The target is a DUF3567 domain-containing protein from unclassified Betaproteobacteria: MNVVFNSPYYQVLEYPEFNAFELVNHTRSTGALIQGEMASVLRANLQNLFAVDPTGEDVDEMIGGYEALMNLPVRYH

The starting antibody Fv, numbered sequentially along each chain, is: VH: EVKLQESGPSLVKPSQTLSLTCSVTGDSISRNQGSWIRQFPGNRLEYMGFVLPGGITNYNPSLKSRISITRDTSKNQYYLDLNSVTTEDTAVYYCANNNLEYWGQGTTVTVSS VL: DIELTQSPATLSVTPGNSVSISCRASQSLSFSNYEILLFWYQQKSHESPRLLIKYNTELESGIPSRFSGSGSGTDFTLSINSVETEDLAVYFCQQSPLLIPTFGGGTKLEIK

Structure prediction before any mutation:
């Protein structure tokens, strides 16, 4: 598990062994697990974005496009 | 209150493209997911796919070669295109919002010569 | 793909009695720090599906408390305490995405 990005608004975790990402919405305390073809698309989008030296706000905007998928409420332990 | 309404032809000939529109009122689709689901005779439900902001899509693998889901934020609409239809595509077609909480009324599409 | 198998396919009940509908997943629906992504829908004749239960156990707003969801891992249950005549419907379970969402085959509840 690698932390790809973390801001006050979103966290992006990569699970290379499963070809998966976890997207966390800090504001709503929700997340999503992205696998398969969608994970491949997200990886390409992240690679393109980081190739142009983005600001944190630029990354937040891109991850915000996936916000509708971040519907898994985090359980408190 | 969010409302979704499907529209399009009720009869499509085999090998043609089925095209449906989902009109959304009560909320903007600009930040939302739009989904398409169909229900076959005999009640079986099949999730077809979704579209996100920025045009990001995910499709049921069984439909991947034939399906296209798009959106137009200025019209507040989602669209479904299903190519090369057969009689097995005869179903009630629904659009739905995030988490499938709100569904349209559904539109019946018959594929027949 | 996660397959969902519902049983029974048809269930007949006298009003006032209680029933249970089973949904079995081909894989565990539990994921570490998250709620279980299992949902239950009611579909009455000539209507679209209506959400009853979200995250396995949470009643959707406006749904009577006689409906409840339970289970874990691969085995889940929708329970209806003291069935009413208005509960005549087909009931579906649904898993939401780690993958493409899938639905169970439905259980038709008939009222005697």
């Amino acid at each position: 598990m690698n932390v790809v990005f973390n801001s006050p608004y979103y966290q992006v975790l990569e699970y290379p062994e499963f070809n998966a990402f976890e997207l966390v919405n800090h504001t709503r305390s929700t997340g999503a697990l992205i696998q398969g073809e969608m994970a491949s698309v997200l990886r390409a989008n992240l690679q393109n974005l980081f190739a142009v030296d983005p600001t944190g706000e630029d990354v937040d905007e891109m991850i915000g496009g996936y916000e509708a998928l971040m519907n898994l409420p985090v359980r408190y332990h | 209150e969010v409302k979704l309404q499907e529209s399009g032809p009720s009869l499509v000939k085999p090998s043609q493209t089925l095209s449906l529109t989902c009109s959304v009122t009560g909320d903007s689709i600009s930040r939302n997911q739009g989904s398409w689901i169909r229900q076959f005779p005999g009640n079986r439900l099949e999730y077809m796919g979704f579209v996100l902001p920025g045009g990001i899509t995910n499709y049921n693998p069984s439909l991947k070669s034939r399906i296209s889901i798009t959106r137009d934020t200025s019209k507040n609409q989602y669209y479904l295109d299903l190519n090369s239809v057969t009689t097995e595509d005869t179903a009630v077609y629904y659009c739905a919002n995030n988490n499938l909480e709100y569904w349209g009324q559904g539109t019946t599409v018959t594929v027949s010569s | 793909d996660i397959e969902l198998t519902q049983s029974p396919a048809t269930l007949s009940v006298t009003p006032g009695n209680s029933v249970s509908i089973s949904c079995r997943a081909s894989q565990s629906l539990s994921f570490s720090n998250y709620e279980i992504l299992l949902f239950w829908y009611q579909q009455k004749s000539h209507e679209s599906p209506r959400l009853l239960i979200k995250y396995n156990t949470e009643l959707e707003s406006g749904i009577p408390s006689r409906f409840s969801g339970s289970g874990s891992g691969t085995d889940f249950t929708l329970s209806i305490n003291s069935v009413e005549t208005e509960d005549l419907a087909v009931y579906f379970c649904q898993q939401s995405p780690l993958l493409i969402p899938t639905f169970g085959g439905g259980t038709k509840l008939e009222i005697k």

All structures and binding effects described here are computed predictions rather than measurements.

Is light E35L/L37M predicted to bind better or worse than the starting design? Both residues lie in CDR-L1, with no known contacts because the start has no reliable docking. Predicted binding drops. Trading a charge for a hydrophobic side chain and leucine for methionine leaves the placement uncertain, so contacts offer no explanation.

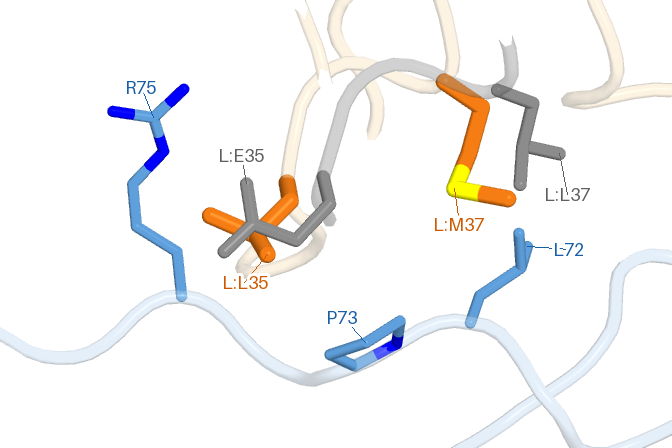
Light E35L/L37M is shown near target L72, P73 and R75, with old side chains gray, new ones orange and target residues blue. Each close-up shows one of several predicted models, with close polar atoms joined by dashes; the text follows the consensus of the predictions, so the two can differ.

Would heavy F50W/light Y34H be an improvement? These aromatic residues, in CDR-H2 and CDR-L1, have no established target partners. The prediction is a step backward. With a larger ring on the heavy chain and a smaller, more polar one on the light, the antibody still cannot be placed reliably.

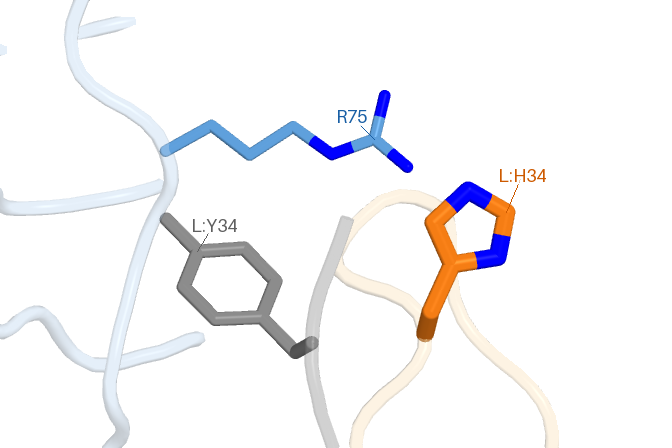
Light Y34H is shown near target R75, with the old binder laid onto the new pose.

How does heavy F50Y/light Y34R alter the interaction? It replaces the same two rings, whose contacts are unknown. The modelled interaction is diminished. The added hydroxyl and positive charge bring no dependable binding mode, and the start remains the current lead.

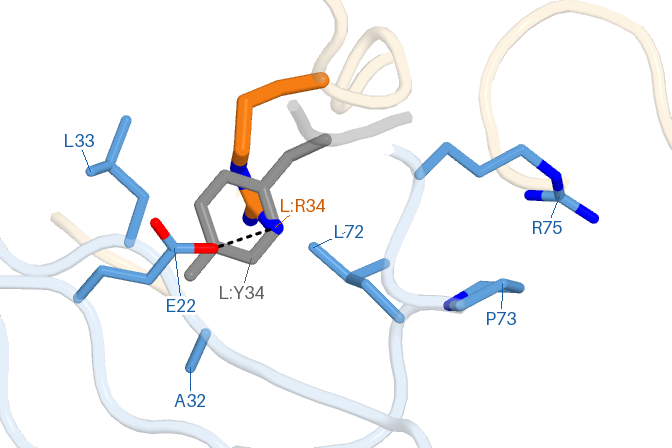
Light Y34R is shown with target E22, L33, L72 and their neighbors, the old binder laid onto the new pose.

Is heavy T57I/light L37F enhancing, neutral or detrimental? Neither the CDR-H2 threonine nor the CDR-L1 leucine has a contact that can be trusted. The computed effect is detrimental. Extra hydrophobic bulk fails to settle the docking, leaving the cause unclear.

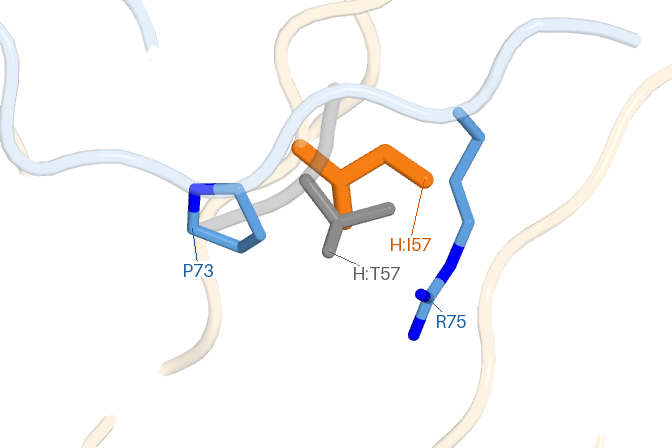
Heavy T57I is shown near target P73 and R75, with the old binder laid onto the new pose.

Does predicted binding rise after heavy F50R/light L98F? The old residues, in CDR-H2 and CDR-L3, also lack defined partners. No, it is predicted to fall. The arginine and phenylalanine come without a credible complex from which to infer why.

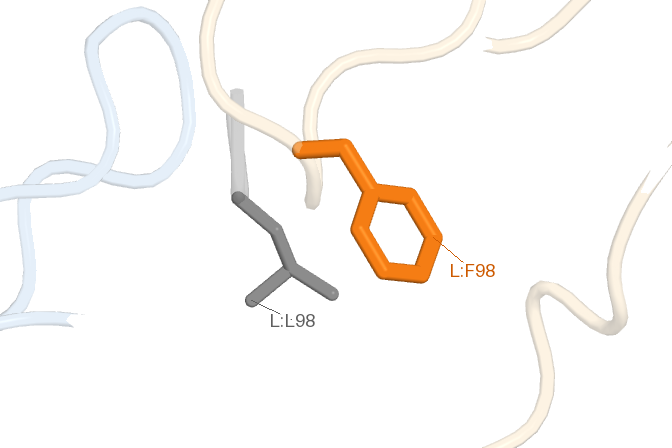
Light L98F is shown with the old binder laid onto the new pose and no target residue close enough to draw.

Is heavy N58D/light N33G expected to make the binder less effective? These asparagines, in CDR-H2 and CDR-L1, have no assigned contacts. No, it is predicted to be far more effective, and it becomes the current lead. A well-defined complex appears, although heavy D58 only grazes target M38 and light G33 only brushes target Y76 and H77. Such faint contacts hardly explain the gain. Glycine may free CDR-L1 to fit the target's C-terminal stretch, but neither mutation is tested alone.

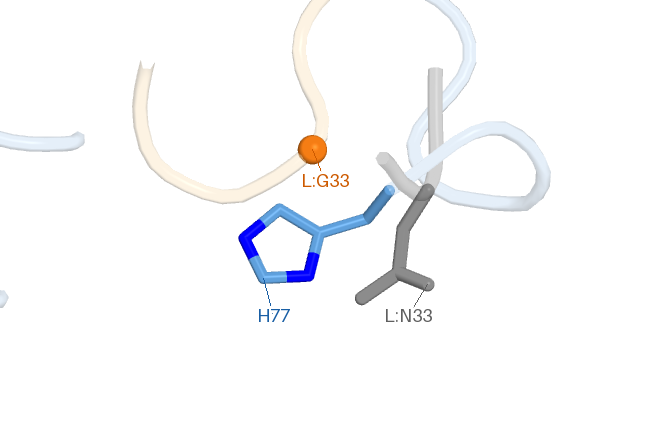
Light N33G is shown near target H77, with the old binder laid onto the new pose.

Is heavy N98R/light Y55F predicted to bind better or worse than the current lead? Heavy N98 in CDR-H3 rests on target A68, while light Y55 in CDR-L2 lies against target N71 and P73 and hydrogen-bonds to the N71 backbone. Predicted binding is far worse, and the docking becomes unreliable. Phenylalanine lacks the hydroxyl for that bond, and arginine may be too large beside the target helix. Either could be responsible.

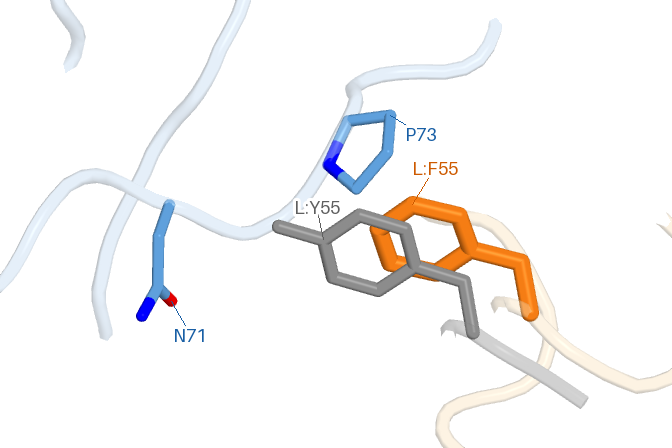
Light Y55F is shown with target N71 and P73.

Is light Y34R/L99T an improvement? Light Y34 hydrogen-bonds to target E22 and packs against E22, L33 and L72; light L99 in CDR-L3 meets target I34, M38 and L69. No, it is a large predicted step backward. Light R34 forms a salt bridge with target E22 but loses both leucines, and light T99 keeps only target M38. A charge pair probably cannot replace a ring that serves polar and hydrophobic neighbors together, though the threonine may share the blame.

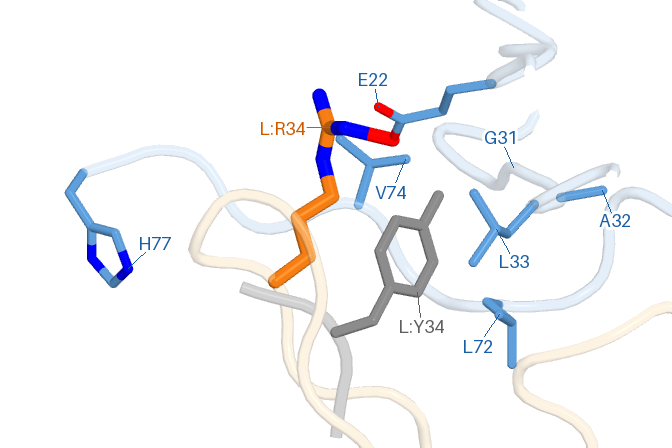
Light Y34R is shown with target E22, L33, L72 and surrounding residues.

What does heavy T57S with light F31W/Y34V do to the interaction? Heavy T57 skims target M38, light F31 in CDR-L1 packs against target Y15, F18 and L33, and light Y34 holds target E22, L33 and L72. The modelled interaction is greatly diminished, with no trustworthy docking left. Valine cannot supply the tyrosine's reach or hydrogen bond, and tryptophan may crowd its site, but the three effects cannot be separated.

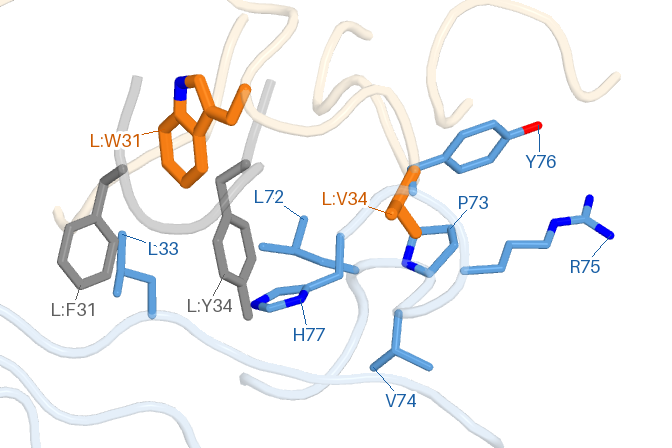
Light F31W/Y34V is shown with target L33 and L72 through H77, the variant laid onto the earlier design's pose.

Would light L37A/L99D be enhancing, neutral or detrimental? Light L37 only just reaches target L72 and P73, whereas light L99 packs against target I34, M38 and L69. It is predicted to be enhancing, and both mutations are carried forward. Light A37 grazes target L72 and light D99 has no stable contact, but the antibody shifts. Light G33 gains a backbone-to-backbone hydrogen bond with target R75. Light Y34 exchanges target L33 for G31 and V74, while light F31 leaves target Y15 and F18. The benefit probably comes from this reseating of CDR-L1.

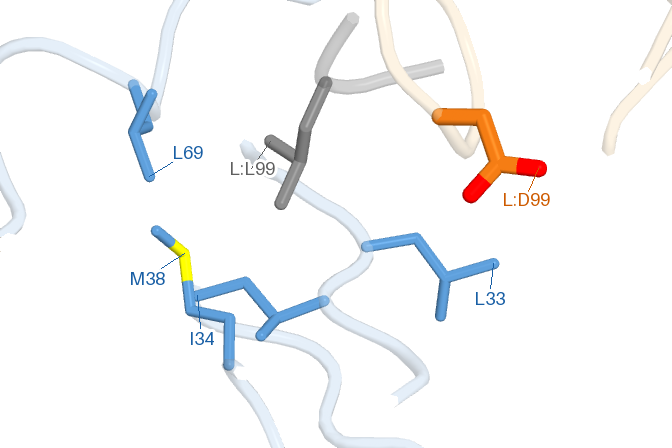
Light L99D is shown with target L33, I34, M38 and L69.

Does light S30E/L98S raise computed binding? Light S30 in CDR-L1 has no lasting target contact, and light L98 leans on target L33. No, predicted binding stays about flat, and the current lead stands. Light E30 merely brushes target R75, light S98 loses touch with the target, and light F31 picks up target E22. These small gains and losses may cancel.

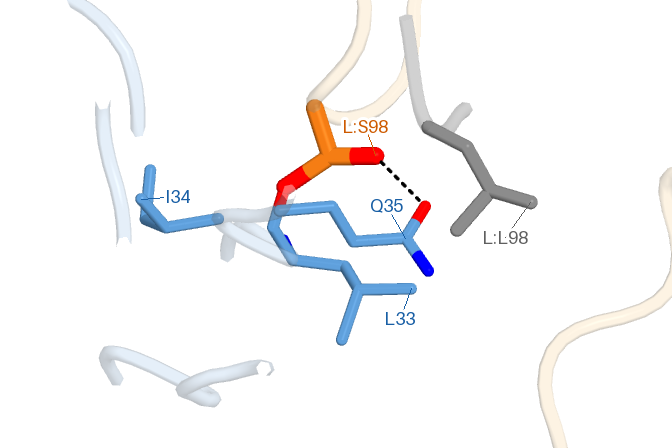
Light L98S is shown with target L33, I34 and Q35.

Is the binder expected to be less effective with heavy F50M and light P97Y/L98S? Heavy F50 packs against target M38 and L69; in CDR-L3, light P97 grazes target L33 and light L98 rests on it. No, it is predicted to be more effective, and all three mutations enter the current lead. Heavy M50 keeps both partners. Light Y97 packs on target L33 and makes a backbone hydrogen bond to Q35, which light S98 grazes. Light D99 now meets target Q35 too, and light F31 gains target E22. Tyrosine plausibly takes over the leucine's packing while flexible methionine fits between the target helices, though no single mutation can be credited.

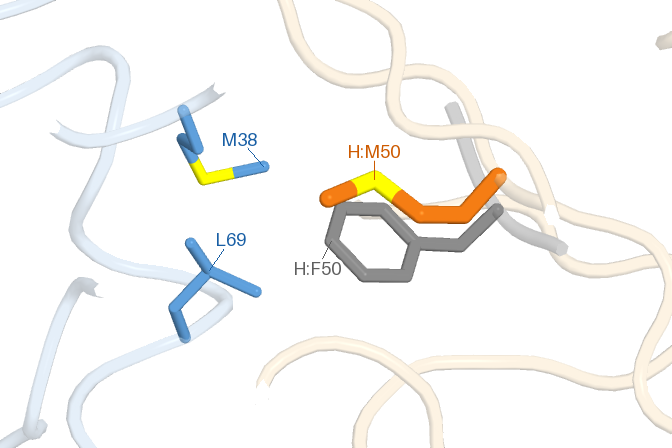
Heavy F50M is shown with target M38 and L69.

Is heavy M50F/light G33S predicted to bind better or worse? Heavy M50 sits against target M38 and L69, and light G33 pairs its backbone with that of target R75. Predicted binding drops, so the design is set aside. Both replacements keep those interactions, and light F31 even regains target Y15, so the contacts do not explain the loss. A stiffer side chain at heavy 50 or reduced backbone freedom at light 33 might.

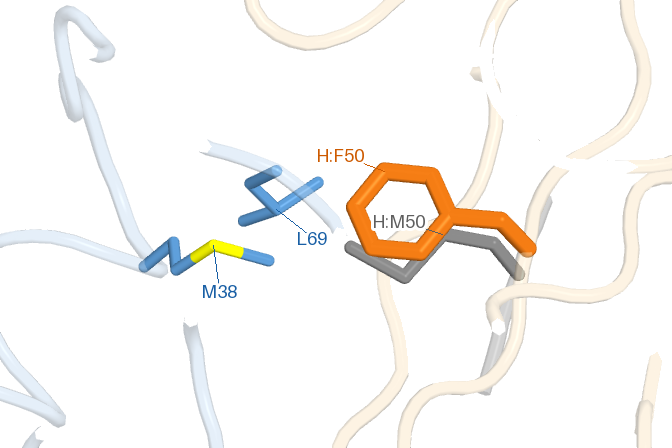
Heavy M50F is shown with target M38 and L69.

Does light F31H/Y55W improve on the current lead? Light F31 packs against target E22 and L33, while light Y55 covers target N71, L72 and P73 and hydrogen-bonds to the N71 backbone. No, the prediction is a long step backward. Light H31 has no stable contact, and light W55 keeps the packing but loses the bond. This suggests that an aromatic ring alone is not enough at one or both positions.

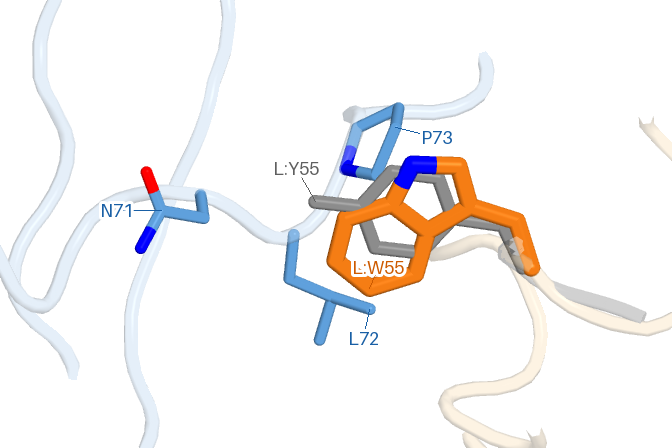
Light Y55W is shown with target N71, L72 and P73.

How does light I36R/S98R/D99Y change the interaction? Light I36 in CDR-L1 brushes target L72, light S98 brushes target Q35, and light D99 packs against Q35. The computed interaction is sharply diminished, and the antibody no longer docks reliably. Three larger side chains, two positively charged, may overfill the interface, but their separate roles are unknown.

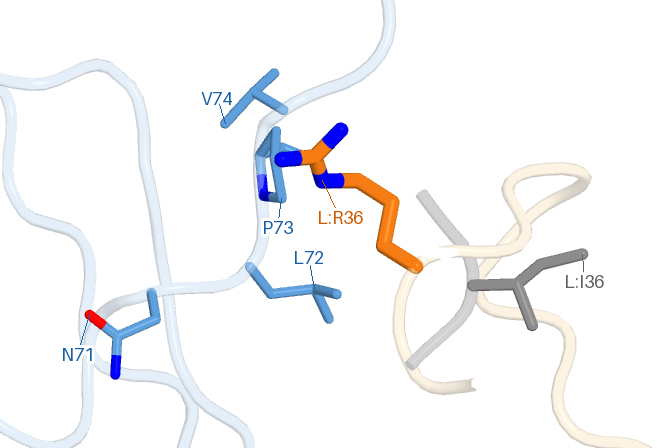
Light I36R is shown with target N71 through V74, the variant laid onto the earlier design's pose.

The best design overall carries heavy F50M/N58D and light N33G/L37A/P97Y/L98S/L99D. It has a confidently modelled interface and is predicted to bind far better than the start: VH: EVKLQESGPSLVKPSQTLSLTCSVTGDSISRNQGSWIRQFPGNRLEYMGMVLPGGITDYNPSLKSRISITRDTSKNQYYLDLNSVTTEDTAVYYCANNNLEYWGQGTTVTVSS VL: DIELTQSPATLSVTPGNSVSISCRASQSLSFSGYEIALFWYQQKSHESPRLLIKYNTELESGIPSRFSGSGSGTDFTLSINSVETEDLAVYFCQQSYSDIPTFGGGTKLEIK

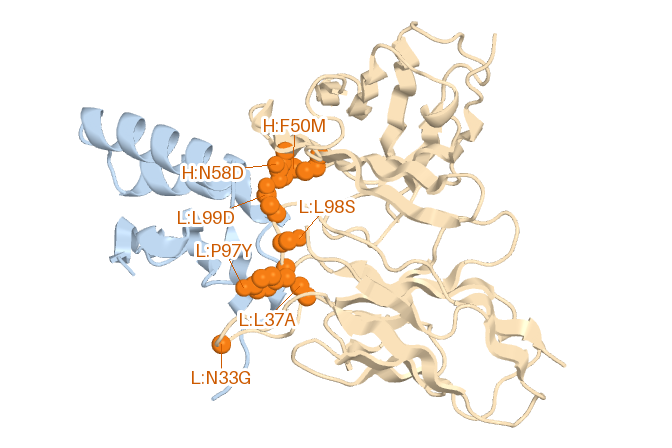
The final complex is shown with the target pale blue, the binder pale orange and side chains that differ from the start as orange spheres.

What does this target want from a binder? The predictions favor a light chain that follows the target's N71 to R75 stretch. Light G33, Y34 and E35 make backbone hydrogen bonds there, to target R75 and P73. Tyrosine suits light 34 and 55, where it both packs and hydrogen-bonds, to target E22 and the N71 backbone respectively. Light F31 and Y97 cover hydrophobic target L33, with Y97 and D99 also engaging target Q35.

On the target's helices, the predictions favor hydrophobic heavy-chain residues: M50 against M38 and L69, L52 against Y66 and L69, and I56 against Y66. Compact polar residues complete the surface, with heavy D58, N98 and N99 meeting target M38, A68 and N71 respectively.

The predictions argue against replacing light F31, Y34 or Y55, even with other aromatics, and against adding arginine in these loops. They tend to favor small residues at light 33, 37 and 98. Because every design combines mutations, these preferences for individual positions remain inferences.